# Refining a minibinder against cytosine deaminase

The binder covers a surface of cytosine deaminase formed by several β-strands and the helices and loops beside them. Glycines, aliphatic side chains and a tyrosine make up much of this surface, with charged residues around it. The binder, a helical protein of 64 residues, lays its second helix across the site.

Target sequence: MAFDDQLEIPKGYSEGGVPIGGALIHEDGRVLGRGHNMRFQKCSATLHGEISTLENAGRLNGGVYKGCTMYTTLSPCDMCTGAIIMYGIKRVVLGENATFIGGEDYLRQRGVEVVNLDNQECKDLMAKFIKERPADWNEDIGTE

Starting binder: SFEELFREAAREATNEDDLDAFVVAFILFLIFYDDDGDDDDAREEYERALRRLARRLRRERERS

Folding the sequences together gives this model.
Amino acid sequence: MAFDDQLEIPKGYSEGGVPIGGALIHEDGRVLGRGHNMRFQKCSATLHGEISTLENAGRLNGGVYKGCTMYTTLSPCDMCTGAIIMYGIKRVVLGENATFIGGEDYLRQRGVEVVNLDNQECKDLMAKFIKERPADWNEDIGTE
Amino acid sequence: SFEELFREAAREATNEDDLDAFVVAFILFLIFYDDDGDDDDAREEYERALRRLARRLRRERERS
Repeated sequence: MAFDDQLEIPKGYSEGGVPIGGALIHEDGRVLGRGHNMRFQKCSATLHGEISTLENAGRLNGGVYKGCTMYTTLSPCDMCTGAIIMYGIKRVVLGENATFIGGEDYLRQRGVEVVNLDNQECKDLMAKFIKERPADWNEDIGTE
Repeated sequence: SFEELFREAAREATNEDDLDAFVVAFILFLIFYDDDGDDDDAREEYERALRRLARRLRRERERS
């Protein structure tokens, strides 16, 4: 029953996929969406934590995004930066940019407030993933 | 435990920087715990705390 045992392996993010997550929260306190990187879980080239979060939030009126903060555990890549800008999300809070630096400068140039928490748990989690699974990480950021 | 750290962060958050730190800690909690089988009550408790804190911070801005 090896096949069934493999299907029962826990879906913990650090064990099964790229450990990057996000949340979209409105200034009125609503949690509009939450998500995590789904590259492995859904064989997806595009579902980074931020994109997965937007997908899970669903269809929103364009004005709603203007009052939102996108939270992410890691600096957003160019793809996710473009989505944040497109919808006019006003603020991005990222957990760390020590293991990867994405489009933060471009976000700021386009008027998006960017806050880097420099969170040690976020750094440790990503450093561990990159050390243990470098090919998977390089694939996720488009360098391999 | 990681859950205890999340609850402590939620109780101690008093400003926007603290709210931001709390939300990131909550996202880390979700990364470690599978949404399918994890403690839904703890998750709901964190969501309620997030909403209360955000509402308090909004009121403080409106008063200033």

All structures and effects on binding described here are a prediction model's estimates, presumably reasonable but not measured. Each candidate is made from the best design so far, called the parent, and its substitutions are carried forward only if it scores above that parent.

1. V23L/I31L/R58K scores below the starting design. On binder helix 2, L23 meets target I25 and Y71 just as valine does. L31 keeps target P19, I20 and G21 and adds H36 and a backbone hydrogen bond to S14, while position 58 has no lasting partner before or after. The contacts do not explain the decline.

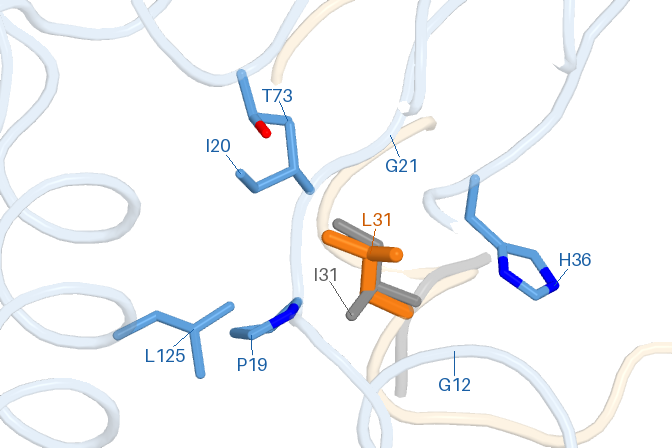
I31L near target P19, I20, G21 and H36, with the old side chain in gray, the new one in orange and target residues in blue. Each close-up shows one of several predicted models, with close polar atoms joined by dashes; some don't hold up in repeat predictions, and the text doesn't count them.

2. D17R/A25R/L28M/L30M is favored by the calculation and becomes the parent. The binder shifts, and two unengaged positions on helix 2 join the interface: R17 lies against target L117 and hydrogen-bonds to its backbone, and R25 forms a salt bridge with target E121. M28 trades target T73 for L125, and M30 stays on target R34. The arginines' new polar links are a plausible source of the gain, though neither is tested alone.

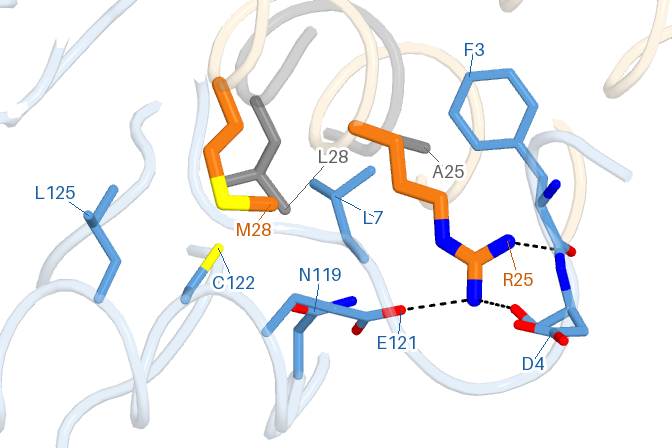
L28M and A25R with target E121, C122 and L125.

3. With V24S/Y33W/L53I, computed binding goes down sharply. Binder V24 rests against target L117, whereas serine only grazes that residue and its neighbors. In the binder's loop, W33 loses the tyrosine's contact with target P10, although I53 on helix 3 gains target F3. A small polar group probably serves poorly beside the target's leucine, but the loop change may share the blame.

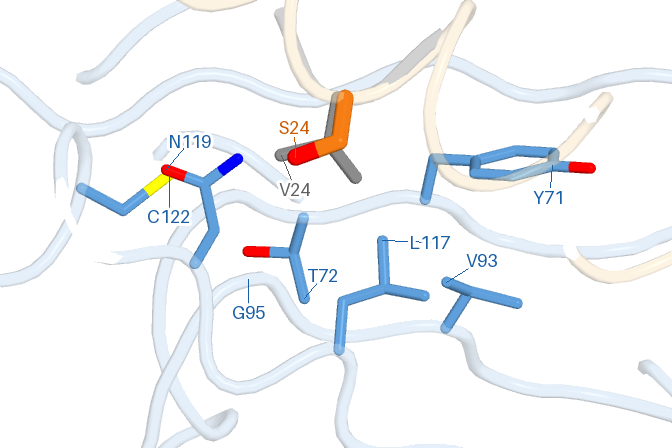
V24S with target G95, L117, N119 and C122.

4. The calculation disfavors F2Y/R25Q/I31R. On helix 1, F2 contacts target I25, V31 and R34, but Y2 only brushes R34. Q25 reduces the salt bridge with target E121 to a hydrogen bond. R31 loses target I20 and G21, perhaps because a long, charged side chain fits this nonpolar patch badly. The binder also moves, and any of the three changes could contribute.

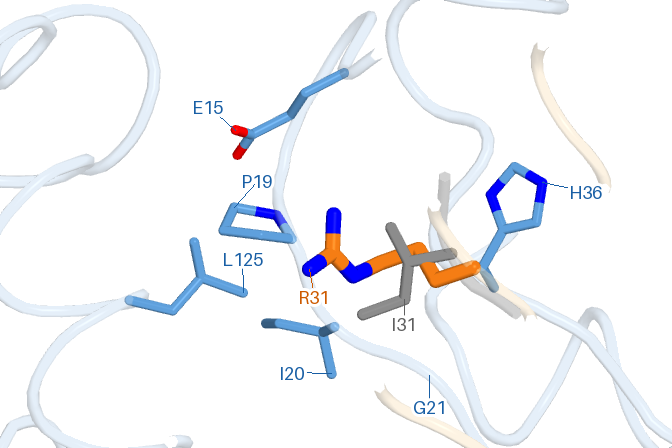
I31R with target P19, I20, G21 and H36.

5. D20Q/A54V scores above the parent and replaces it. On helix 2, Q20 still lies against target Y71, V93 and L117 but gives up the aspartate's hydrogen bond to Y71 and salt bridge with R91. V54 on helix 3 makes no persistent contact. Burying a carboxylate means stripping away tightly held water, so a neutral amide may suit these largely nonpolar neighbors even at the price of an ion pair.

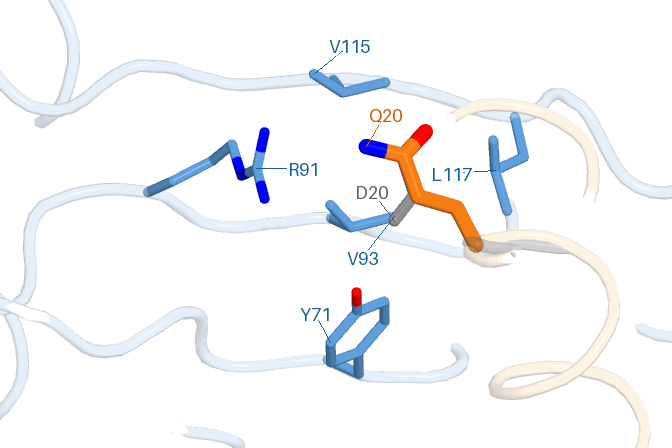
D20Q with target Y71, R91, V93 and L117.

6. Computed binding goes up with L5E/A21E/V24I, and all three are kept. Where binder A21 hardly reaches target L117, E21 leans on it and hydrogen-bonds to target N119. I24 holds the same leucine with a larger side chain, and E5 skims target M1. The binder repositions, bringing its M28 to target F3 and its F32 to target L7 while helix 1 sheds some contacts. Fuller coverage around target L117 may account for the gain.

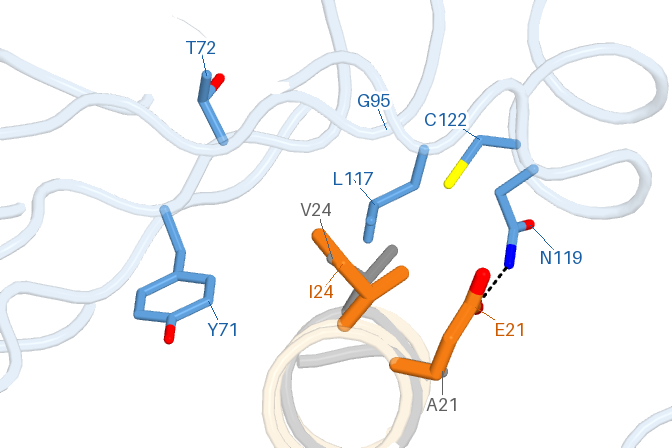
V24I and A21E with target Y71, L117 and N119.

7. E47P, a single substitution, is disfavored. The glutamate on helix 3 touches target V31, and proline loses that contact. Binder R43 also parts from target R34, and binder F32 from target L7. Proline lacks the amide hydrogen needed for a helical hydrogen bond, so a disturbed helix could explain why the losses extend beyond the substituted site.

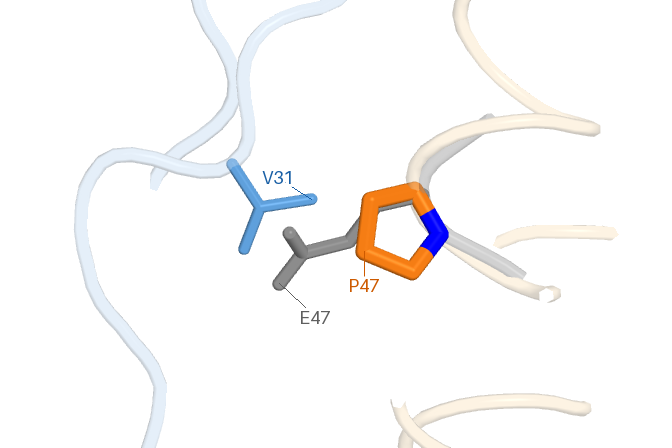
E47P beside target V31.

8. E5A/M28N scores far below the parent. Binder M28 sits among target F3, E121, C122 and L125. Asparagine hydrogen-bonds to E121 but loses F3 and C122, and the binder shifts. A new contact between binder A5 and target F3 does not rescue the candidate. The likely lesson is that a hydrogen bond cannot replace nonpolar bulk at position 28.

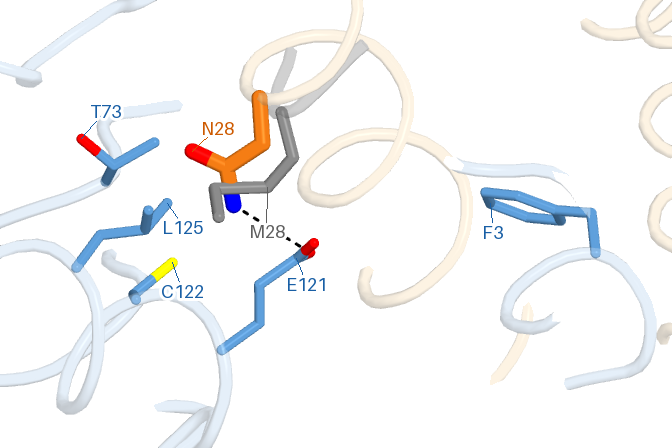
M28N with target F3, E121, C122 and L125.

9. L19I/I24L/D34E lowers computed binding. Position 19 remains barely within reach of target Y71. L24 adds target T73, G95, N119 and C122 to its partners, but binder E21 slips off target L117. In the loop, E34 exchanges the aspartate's salt bridge with target R34 for a contact with G12. These losses may outweigh the leucine's wider reach, since touching more residues need not mean fitting better.

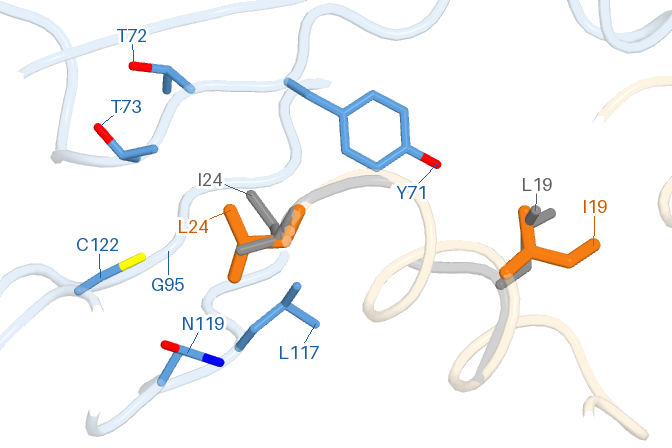
I24L and L19I with target Y71, T73, G95 and L117.

10. I50L's reverse geometry, the substitution L50I, is favored and is carried forward. On helix 3, isoleucine keeps the leucine's contact with target I25 and adds target V31. Elsewhere, binder F32 moves from target L7 to Y13, and contacts with target F3 and D28 lapse. Because the two side chains are isomers, the benefit presumably comes from shape, with branching nearer the backbone letting one residue meet both aliphatic partners.

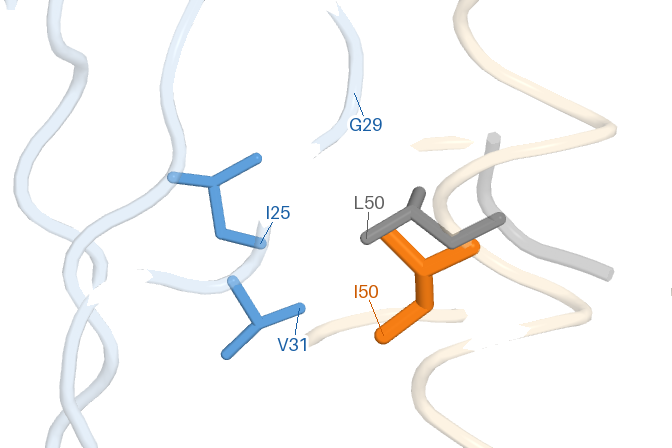
L50I with target I25, G29 and V31.

11. F26Y/I27A/M28L raises computed binding and gives the next parent. Binder I27 spans target G21, G22, A23, Y71 and T73, whereas alanine touches only G22. Its neighbors on helix 2 adjust: Y26 moves from target R34 to A23, L28 meets target T73 and C122, and I24 gains target Y71, T72 and G95. A small residue facing the glycines of the target strand may let the rest of the helix settle closer.

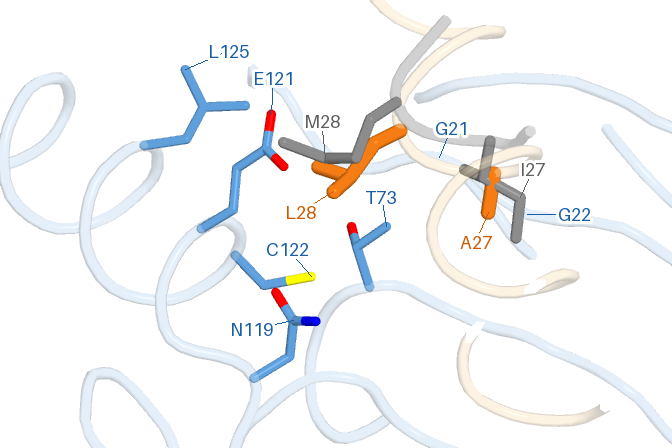
M28L and I27A with target G21, G22, T73 and C122.

12. A9L/A27I/R51I is strongly disfavored. Binder L9 stays out of the interface, and I51 keeps target G29 while adding R30. I27 recovers its former broad contacts, but binder I24 loses target Y71, T72 and G95, exactly those it gains in candidate 11. Although the substitution is not isolated, this reversal supports the idea that bulk at position 27 props the helix away from the surface.

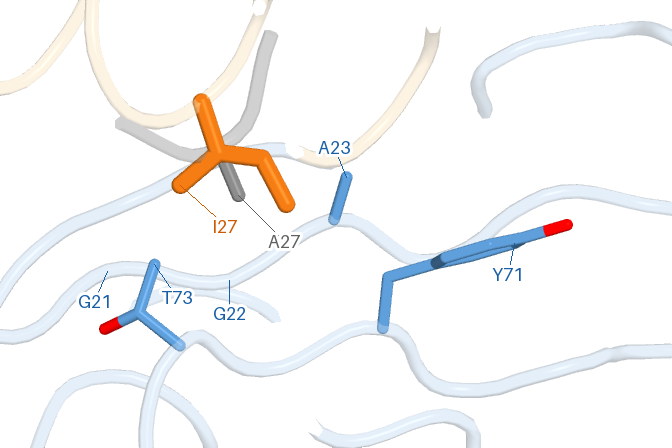
A27I with target G21, G22, A23, Y71 and T73.

13. R17F/R55P scores below the parent. F17 still lies on target L117, but its ring cannot supply the arginine's hydrogen bond to that residue's backbone. On helix 3, P55 likewise forfeits a hydrogen bond to the backbone of target D28 and only grazes the loop there. Either lost bond, or the strain of proline in a helix, could be responsible.

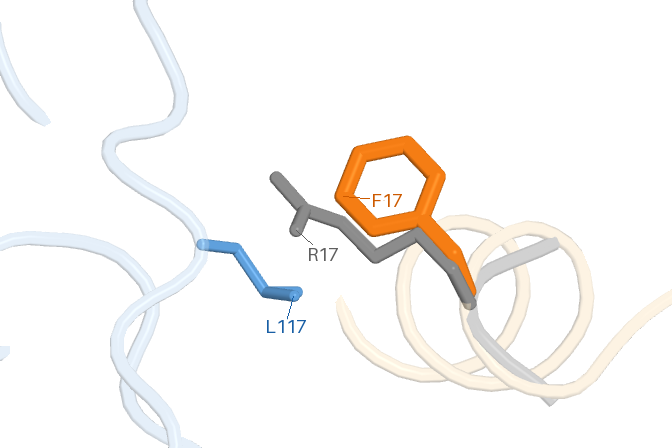
R17F beside target L117.

14. Computed binding falls steeply with E21Q/Y26Q/E47F. Q21 preserves the glutamate's contacts and adds a hydrogen bond to the backbone of target L117, so suspicion rests on the other two substitutions. Q26 loses the tyrosine's hold on target A23, and F47 loses both target V31 and the salt bridge that E47 makes with target R34 in this parent. The binder shifts as well.

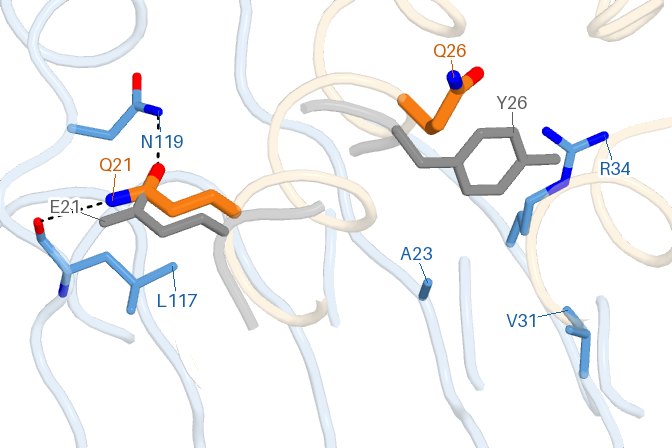
E21Q and Y26Q with target A23, R34, L117 and N119.

15. E47H/V54A/R58K, all on helix 3, scores far below the parent. H47 retains target V31 but not the salt bridge with R34. A54 scarcely reaches target G29, which valine now contacts, and K58 loses the arginine's hydrogen bond to the backbone of target E27. Binder I50 also leaves target I25. Together these changes suggest that helix 3 supplies a substantial second attachment.

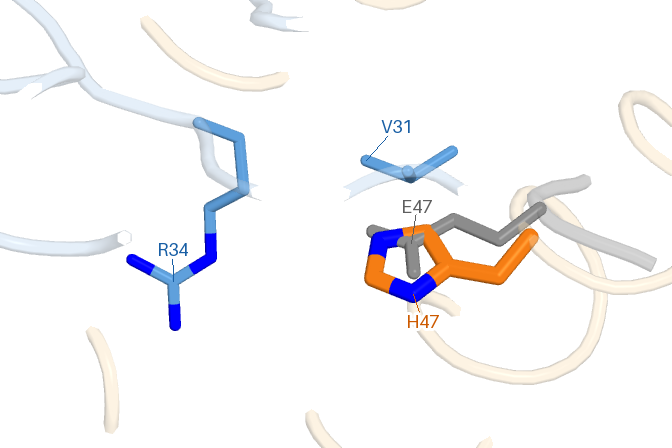
E47H with target V31 and R34.

16. The calculation strongly disfavors A27H. Histidine keeps target G22 and extends to A23 and R34, but the binder moves and its other residues lose ground: I24 leaves target T72, Y26 leaves target A23, and M30 leaves target R34. As a lone substitution, this is the clearest evidence that position 27 is sensitive, most likely because a large side chain displaces its neighbors.

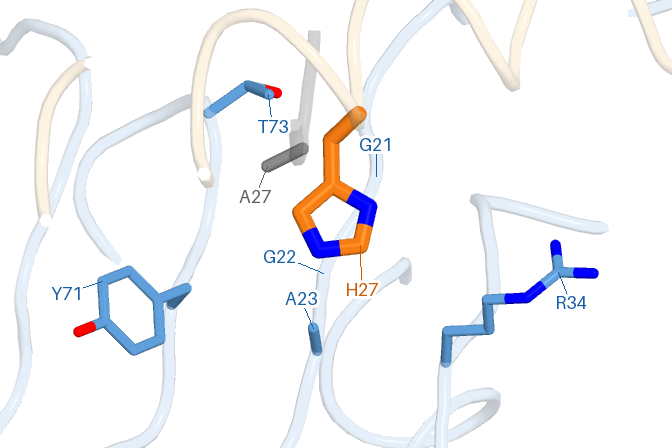
A27H with target G22, A23 and R34.

17. I31V/D40R/A42I scores above the parent and is adopted. V31 keeps target P19 and I20 but no longer reaches G21. Positions 40 and 42, on helix 3, have no stable target partner before or after. The contacts offer no clear reason for the improvement, and no single substitution can take the credit.

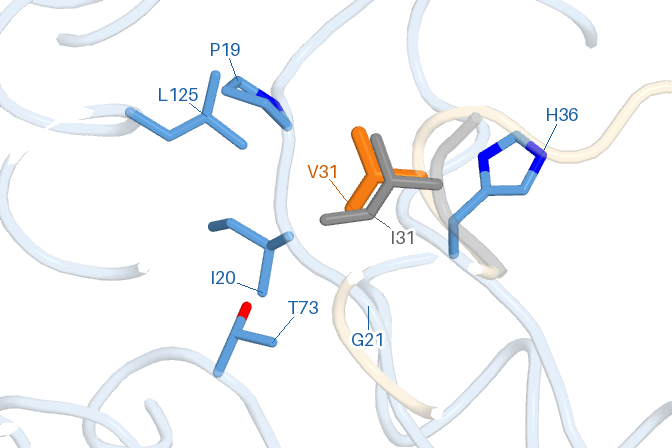
I31V with target P19, I20 and G21.

18. L28Y leaves computed binding about level, so the parent stands. Tyrosine keeps target E121 and C122, gives up F3 and T73, and gains L125, which binder V31 now also touches. The gains and losses appear to balance, suggesting that this site has room for an aromatic ring.

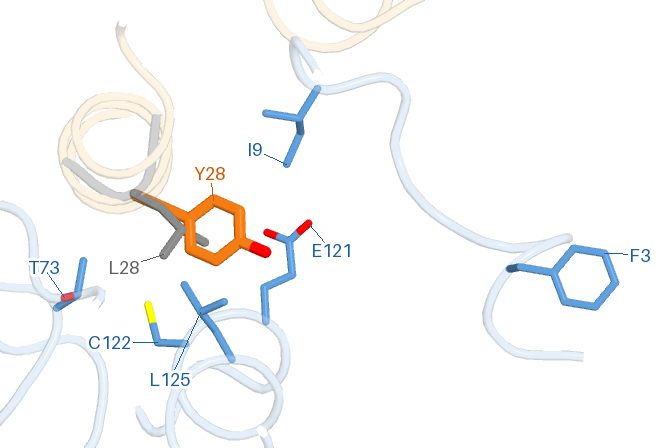
L28Y with target F3, T73, E121, C122 and L125.

Candidate 17 is the best design overall. It scores far above the start, and its interface is predicted with confidence. It carries L5E/D17R/D20Q/A21E/V24I/A25R/F26Y/I27A/L30M/I31V/D40R/A42I/L50I/A54V, with position 28 back at its original leucine.

Final binder: SFEEEFREAAREATNERDLQEFVIRYALFMVFYDDDGDDRDIREEYERAIRRLVRRLRRERERS

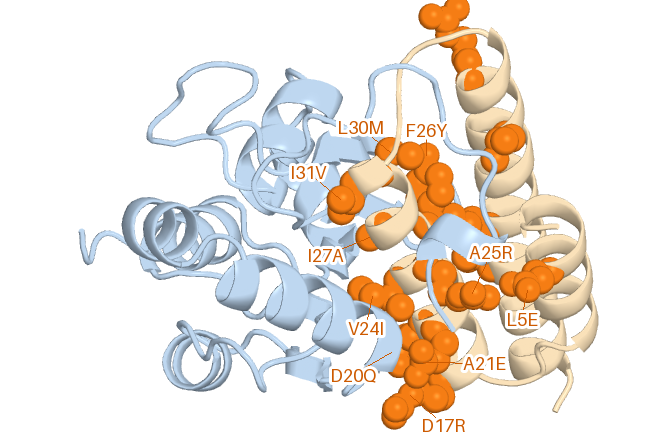
The final complex, with the target in pale blue, the binder in pale orange and side chains that differ from the start as orange spheres.

Against this target, the predictions favor a helix 2 whose nonpolar face follows the contour of the strands. That means isoleucine at 24 beside target Y71 and L117, alanine at 27 over target G22, and a sizable hydrophobic residue at 28 near target C122. An aromatic at 26, a neutral glutamine at 20 and a β-branched residue at 31 complete the face, although these choices are tested only in combination.

Around that face, the favored designs place polar groups where they have partners: R17 at the backbone of target L117, E21 at target N119 and R25 at target E121. Helix 3 adds I50 against target I25 and V31, E47 paired with target R34, and V54 and R58 along the target loop from E27 to G29.

The predictions argue against bulk at 27, small polar residues at 24 or 28, proline in helix 3 and loss of the glutamate at 47. They tend to reward a side chain that lets its neighbors fit, even when it touches less of the target itself.